The surface that this nanobody covered was a patch of beta strands and their neighbouring loops, where an exposed phenylalanine and methionine lay among charged side chains. It belonged to our target, a DUF2171 domain-containing protein from Microvirga. Every structure and change in binding described here was predicted by computation, and none was measured.

The target sequence: MINLDKIHKGMDVVTSDDHRLGTVREVMEHVLFLNDVEAVSEFNKTSVPMIWIIGIDDAVRLAKSREQVEKEWHAGPRSGL

The starting nanobody: QVQLQESGGGSVQAGGSLRLSCVASGSVTSFVLMDWYRQAPGKQRELVAGISTSGKILYGDFVKGRFTISRDNAKNTVYLQMDSLKPEDTAVYYCAANAMLSSDDYEYYWGHGTQVTVSS

Modelled complex:
Amino acid sequence: MINLDKIHKGMDVVTSDDHRLGTVREVMEHVLFLNDVEAVSEFNKTSVPMIWIIGIDDAVRLAKSREQVEKEWHAGPRSGL
Amino acid sequence: QVQLQESGGGSVQAGGSLRLSCVASGSVTSFVLMDWYRQAPGKQRELVAGISTSGKILYGDFVKGRFTISRDNAKNTVYLQMDSLKPEDTAVYYCAANAMLSSDDYEYYWGHGTQVTVSS
Repeated sequence: MINLDKIHKGMDVVTSDDHRLGTVREVMEHVLFLNDVEAVSEFNKTSVPMIWIIGIDDAVRLAKSREQVEKEWHAGPRSGL
Repeated sequence: QVQLQESGGGSVQAGGSLRLSCVASGSVTSFVLMDWYRQAPGKQRELVAGISTSGKILYGDFVKGRFTISRDNAKNTVYLQMDSLKPEDTAVYYCAANAMLSSDDYEYYWGHGTQVTVSS
């Protein structure tokens, strides 16, 4: 089980291929909200699901690569599914 | 459609105060984060302050206690009280919000900006 108490504001959030996605802003329920997201203007997305977190050390580490995150963000949730 | 309307910008002498307001509206479940950004000519857009529905507050390092963010959740309105203004605070100030459209669908929206000009 990932120890979510280790997540604090300002930590880098990194993809599985070591790309910085942004920094931790706030955790609310099952969502991690980010600051400083480089791709904000392209995707209008600044959050990732907590279930993507695979590890927490000097950074919050995601199980998805940058390409996978961008694919999920570009596609967005589908209404009517 | 989500809309963010800023107000309260204008011109003021150094040392003066301004209060910015932003009203958020739209067909959304809630506005979970509401932020103020600013952008001066030739500079990158930077976070001034942010506030969540839980009441957690974030300030940019340059604020140094001069600005105070607050929100009225019932009115979906965020405020920025700016005191002890300096010429370097001159910028376009943007309201922004992270809105929950559905339980797993969060989108970030921007207002059109309001000019703040601080004269020496």

Residues are numbered sequentially along each chain, without an antibody scheme. At the start, the binder's CDR1 laid Val32 and Leu33 over target Met28 and Phe33, while its Asp35 formed a salt bridge with target Arg25. From CDR2, Ser52 and Ser54 hydrogen bonded to target Glu26. In CDR3, Asn98 and Tyr106 rested against target Phe33, and Asp105 and Glu107 paired with target Lys45. This design served as the running best when the steps began.

The first step was Glu107Tyr in CDR3, and predicted affinity stayed about the same. The glutamate's salt bridge with target Lys45 gave way to a ring lying against target Asn44, Lys45, Gly76 and Pro77, while binder Asp105 lost touch with that proline. The new packing may have roughly repaid the losses. The starting design was kept.

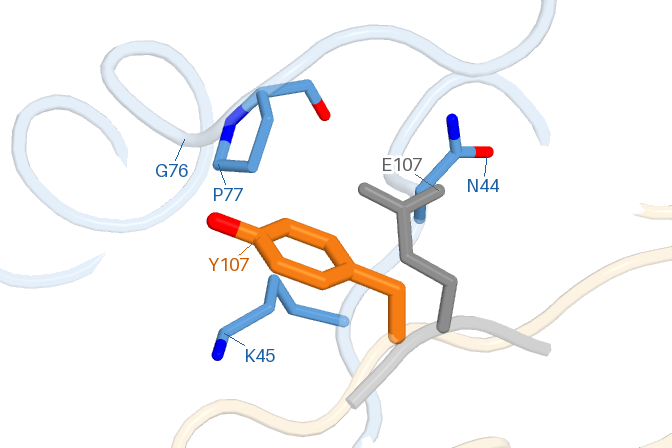
Glu107Tyr is shown with the old side chain in gray, the new one in orange, and target Asn44, Lys45, Gly76 and Pro77 in blue. Throughout, dashed lines are the polar contacts of just the one model drawn; the description keeps to bonds found in a majority of the models.

Next came Leu33Arg in CDR1, and predicted affinity decreased sharply. The leucine had nestled among target Arg25, Met28 and Phe33, whereas the variant could not be placed reliably. A positive charge probably fitted poorly on a greasy patch beside another arginine.

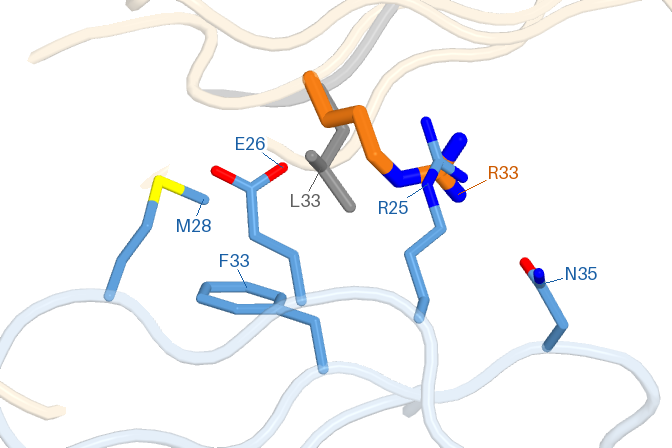
Leu33Arg is laid onto the earlier design's pose, beside target Arg25, Glu26, Met28, Phe33 and Asn35.

Leu58Tyr + Asn98Arg, in CDR2 and CDR3, was expected to make a much weaker binder. Leu58 had only grazed the target, but Asn98 had met target Phe33 and hydrogen bonded to target Thr46. No dependable pose emerged for the pair. Crowding by the arginine was plausible, though either mutation could have been responsible.

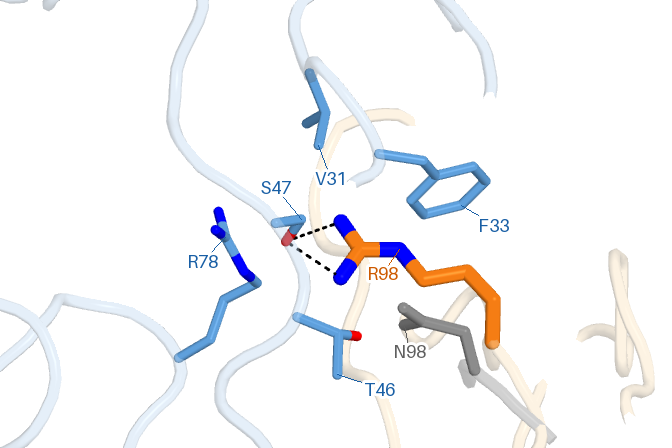
Asn98Arg appears with target Val31, Phe33, Thr46, Ser47 and Arg78.

With Ser30Arg + Ile51Trp, in CDR1 and CDR2, predicted affinity increased. The serine had lacked a steady partner, and the longer, positive arginine reached target Glu29 to form a salt bridge. Binder position 51 merely brushed target Arg25 before and after. The bridge was the visible gain, but this step did not separate the mutations. Both entered the running best.

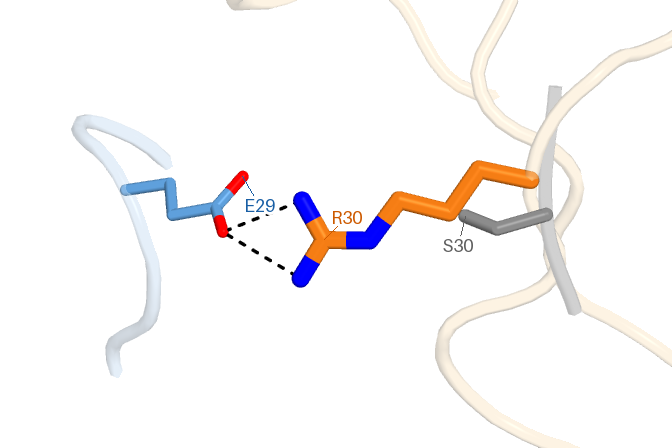
Ser30Arg is drawn beside target Glu29.

Gly50Ser in CDR2 decreased predicted affinity. The glycine had scarcely reached target Arg25, while the serine lay against target Phe33 with the binder in a different pose. Even a small side chain here may have been hard to accommodate in the earlier arrangement, and glycine stayed.

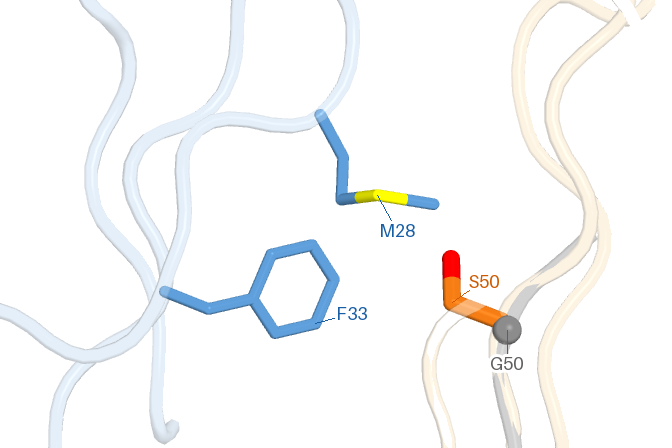
Gly50Ser is shown near target Met28 and Phe33, with the old binder laid onto the new pose.

Arg30Lys, back in CDR1, left predicted affinity essentially unchanged. Lysine kept the charge but lost the salt bridge to target Glu29, and binder Glu107 picked up a contact with target Asn44. This suggested that the bridge itself mattered little, and that the earlier gain might have come from positive charge nearby or from binder Trp51. Arginine was retained.

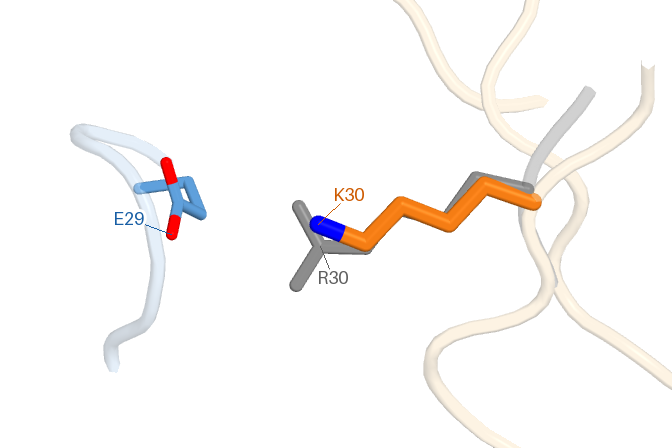
Arg30Lys is seen next to target Glu29.

The CDR3 mutation Tyr106Leu was expected to give a weaker binder. Tyrosine had covered target Val31 and Phe33 and made a backbone hydrogen bond to target Lys45. Leucine touched target Phe33 and Ser79, and binder Asp105 lost its salt bridge to target Lys45. The cost may have come from uncovering the valine and unsettling the surrounding loop.

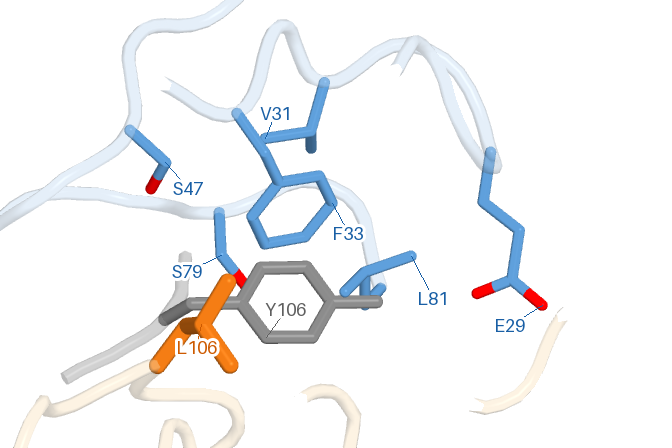
Tyr106Leu is shown among target Glu29, Val31, Phe33, Ser47, Ser79 and Leu81.

For Ser54Thr + Tyr106His, in CDR2 and CDR3, predicted affinity also decreased. Threonine preserved the hydrogen bond to target Glu26 and added packing there and on target Met28. The more polar histidine kept only target Phe33 among the tyrosine's partners. That echoed the leucine result, although the threonine could not be cleared of blame.

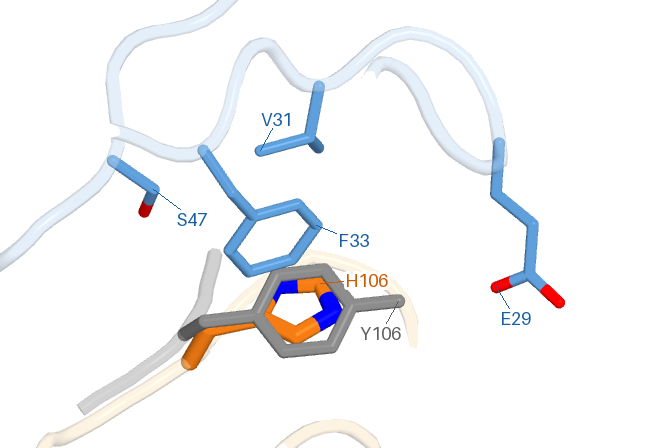
Tyr106His appears with target Glu29, Val31, Phe33 and Ser47.

The next step combined Gly50Leu + Ser52Arg in CDR2, and predicted affinity decreased steeply. Gly50 had hardly touched the target, and Ser52 had hydrogen bonded to target Glu26. An arginine might seem a natural partner for that glutamate, but the variant had no trustworthy pose. There was perhaps too little room for the added bulk.

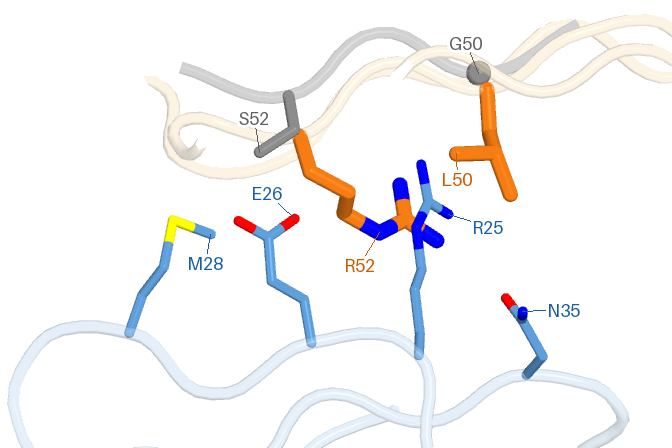
Gly50Leu + Ser52Arg is laid onto the earlier design's pose, with target Arg25, Glu26, Met28 and Asn35.

Ser52Phe + Asp104Trp, in CDR2 and CDR3, was expected to be a far weaker binder. Phenylalanine removed the hydroxyl that had bonded to target Glu26, and tryptophan replaced an aspartate that skimmed target His30, Val31 and Pro49. The new contacts could not be established. Suspicion fell again on losing binder Ser52, though it had not been changed alone.

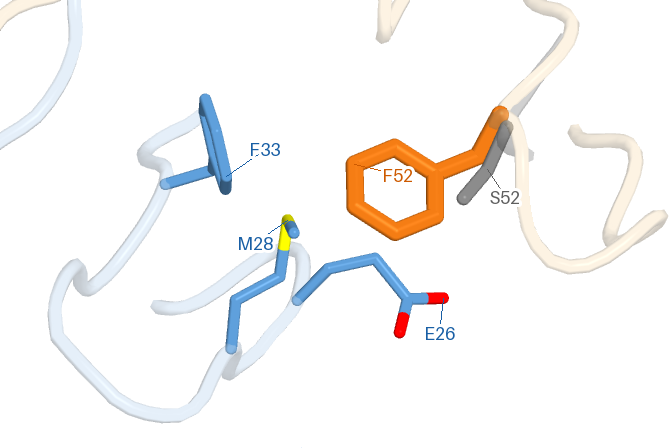
Ser52Phe is drawn with target Glu26, Met28 and Phe33.

Leu58Thr in CDR2 brought a decrease in predicted affinity. In the running best, the leucine leaned on target Arg25, and threonine exchanged that for a hydrogen bond to target Lys9. Binder Tyr106 gained a bond to target Glu29, while binder Lys56 came away from target Glu26. The added hydrogen bonds apparently did not make up for the lost packing.

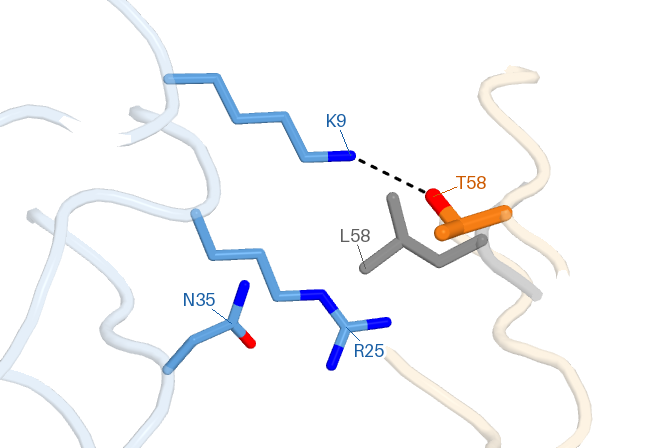
Leu58Thr is shown beside target Lys9, Arg25 and Asn35.

At the same position, Leu58Gln increased predicted affinity. Glutamine stayed against target Arg25 while hydrogen bonding to target Lys9 and Asn35. Its length and amide tip probably let it combine what leucine and threonine had offered separately. Elsewhere, binder Tyr37, Arg45 and Tyr108 gained contacts with target Val40, Ser41 and Lys45, respectively. This became the running best.

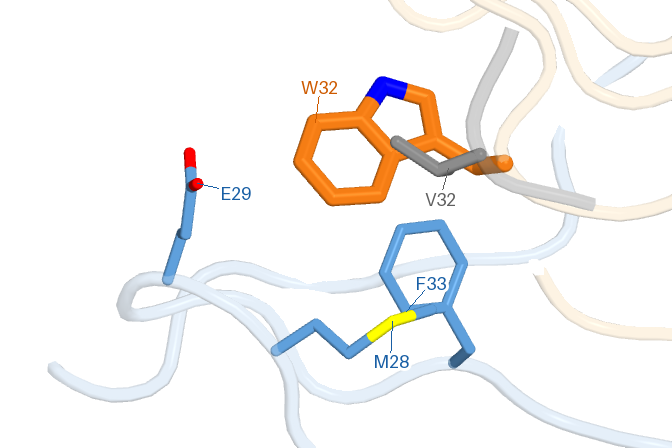
Val32Trp is shown near target Met28, Glu29 and Phe33.

That last description ran one step ahead of the order of events. Just before the glutamine was introduced, Val32Trp + Lys56Arg, in CDR1 and CDR2, had greatly decreased predicted affinity relative to the running best that still carried Leu58. Valine had sat on target Met28 and Phe33, and lysine against target Glu26, but the variant found no reliable placement. Tryptophan may have overfilled the patch, though its effect was not isolated. Neither mutation was carried into the Leu58Gln design.

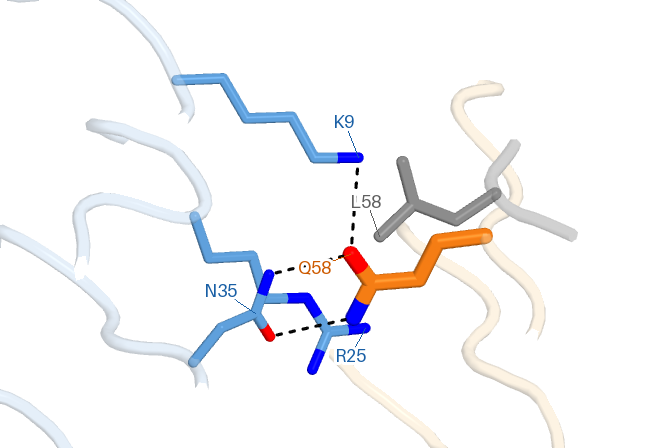
Leu58Gln is shown beside target Lys9, Arg25 and Asn35.

With Gln58 in place, Val32Ile + Tyr106Phe, in CDR1 and CDR3, was expected to yield a weaker binder. Both residues kept their partners, the phenylalanine added target Glu29, and other gains included a salt bridge from binder Glu107 to target Lys45. However, binder Leu33 left target Met28, and binder Tyr37 and Arg45 left target Val40 and Ser41. These mixed changes did not clearly explain the result.

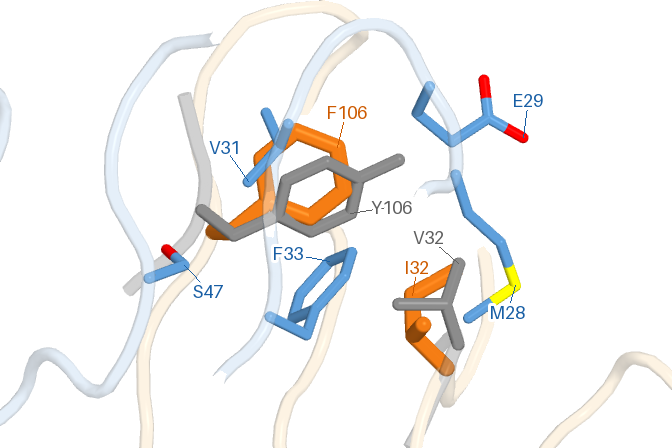
Val32Ile + Tyr106Phe appears with target Met28, Glu29, Val31, Phe33 and Ser47.

After Thr53Ala in CDR2, predicted affinity decreased sharply. Threonine had only grazed target Met28, and alanine made a backbone hydrogen bond to target Glu26. Yet binder Val32 lost target Met28, and the framework contacts with target Val40 and Ser41 disappeared. The threonine may have supported the loop's shape, which its own contacts would not reveal.

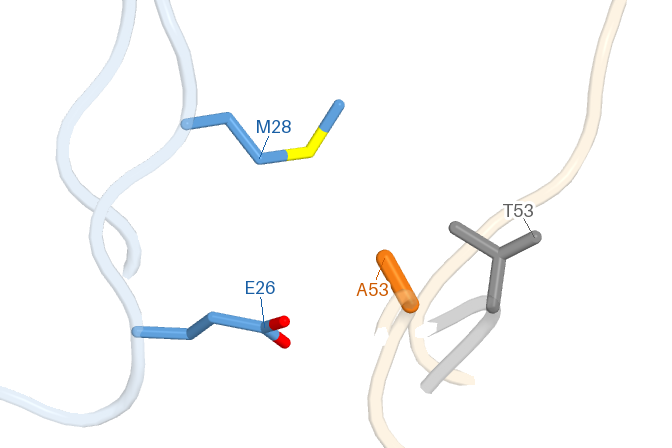
Thr53Ala is drawn beside target Glu26 and Met28.

Tyr106Val + Tyr109Arg, both in CDR3, was expected to make a stronger binder. Valine still covered target Val31 and Phe33, though without the backbone bond to target Lys45, and binder position 109 had no steady partner before or after. Binder Met100 now reached target Phe33, and binder Leu101 and Asp105 met target Pro77, while binder Asn98 lost its bond to target Thr46. The loop seemed to have settled more closely, and the pair was carried forward with the credit undivided.

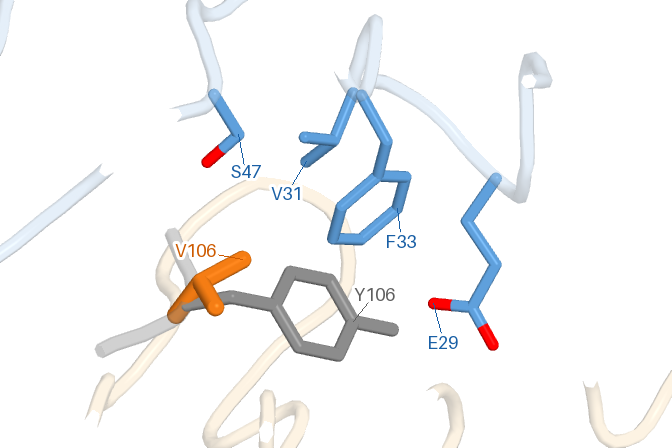
Tyr106Val is shown with target Glu29, Val31, Phe33 and Ser47.

In the same loop, Ser103Tyr + Glu107Leu increased predicted affinity. Serine had touched target Glu29 and shared a backbone hydrogen bond with target His30, whereas tyrosine lay against that histidine. Binder position 107 moved from target Pro77 to target Leu81, a natural partner for leucine. Binder Leu101 joined it there, and binder Asp104 settled against target His30 and Pro49. Broader nonpolar contact was a likely reason, and both mutations joined the running best.

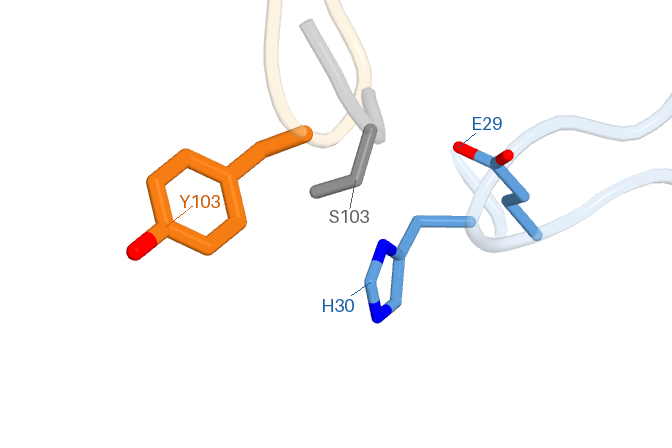
Ser103Tyr appears beside target Glu29 and His30.

Asp104Ser in CDR3 decreased predicted affinity. By now the aspartate both rested on target His30 and Pro49 and formed a salt bridge with target Arg78, while serine made only glancing contact. Binder Leu107 also lost target Leu81, as did binder Arg109, which had come to hydrogen bond with its backbone. The aspartate probably helped hold the target's tail against the loop, and it stayed.

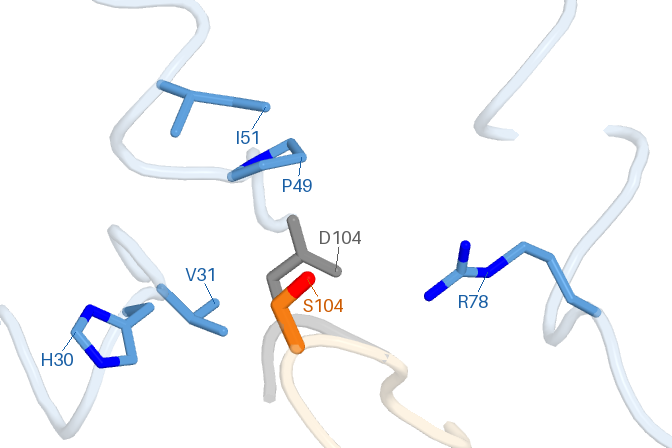
Asp104Ser is drawn among target His30, Val31, Pro49, Ile51 and Arg78.

Val28Ile + Asn98Tyr, in CDR1 and CDR3, was expected to be a much weaker binder. The valine had scarcely reached target Leu81, and the asparagine had lain against target Phe33. The variant could not be positioned with confidence. As with arginine earlier, a large residue at binder position 98 may not have fitted, but both times a second mutation was present.

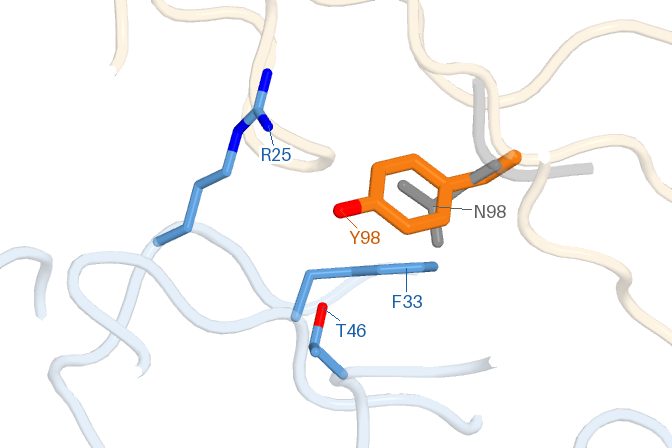
Asn98Tyr is laid onto the earlier design's pose, with target Arg25, Phe33 and Thr46.

The best design overall therefore carried Ser30Arg + Ile51Trp + Leu58Gln + Ser103Tyr + Tyr106Val + Glu107Leu + Tyr109Arg. Its interface was modelled with confidence, and it was expected to be a far stronger binder than the start.

Its sequence: QVQLQESGGGSVQAGGSLRLSCVASGSVTRFVLMDWYRQAPGKQRELVAGWSTSGKIQYGDFVKGRFTISRDNAKNTVYLQMDSLKPEDTAVYYCAANAMLSYDDVLYRWGHGTQVTVSS

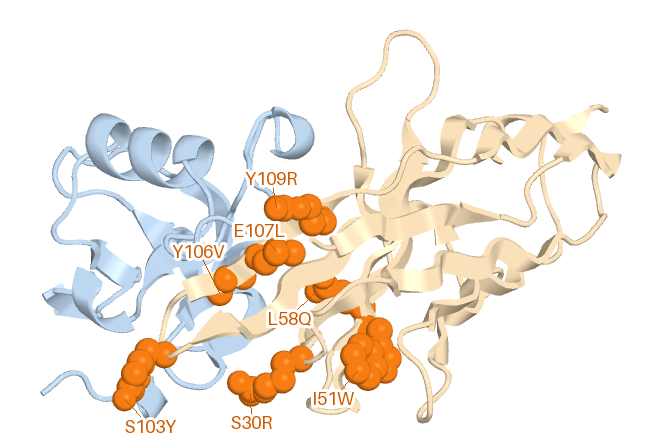
The whole final complex is shown with the target in pale blue, the binder in pale orange, and side chains that differ from the start as orange spheres.

So what did this target want from a binder? At the centre, the predictions favored modest hydrophobic side chains, with binder Val32, Leu33, Met100 and Val106 covering the patch formed by target Met28, Val31 and Phe33. Around it they favored matched polar partners: binder Asp35 for target Arg25, the small hydroxyls of binder Ser52 and Ser54 for target Glu26, and binder Gln58 reaching target Lys9 and Asn35 without giving up its packing. Either arginine or lysine served at binder position 30. In CDR3, the favored design set Tyr103 against target His30, an acidic Asp104 against target Arg78, and Leu101 and Leu107 against target Leu81.

The predictions argued against arginine at binder position 33, against adding a side chain at binder Gly50, and against trimming binder Thr53. With less certainty, because those mutations came in pairs, they also disfavored bulky residues at binder positions 32, 52 and 98.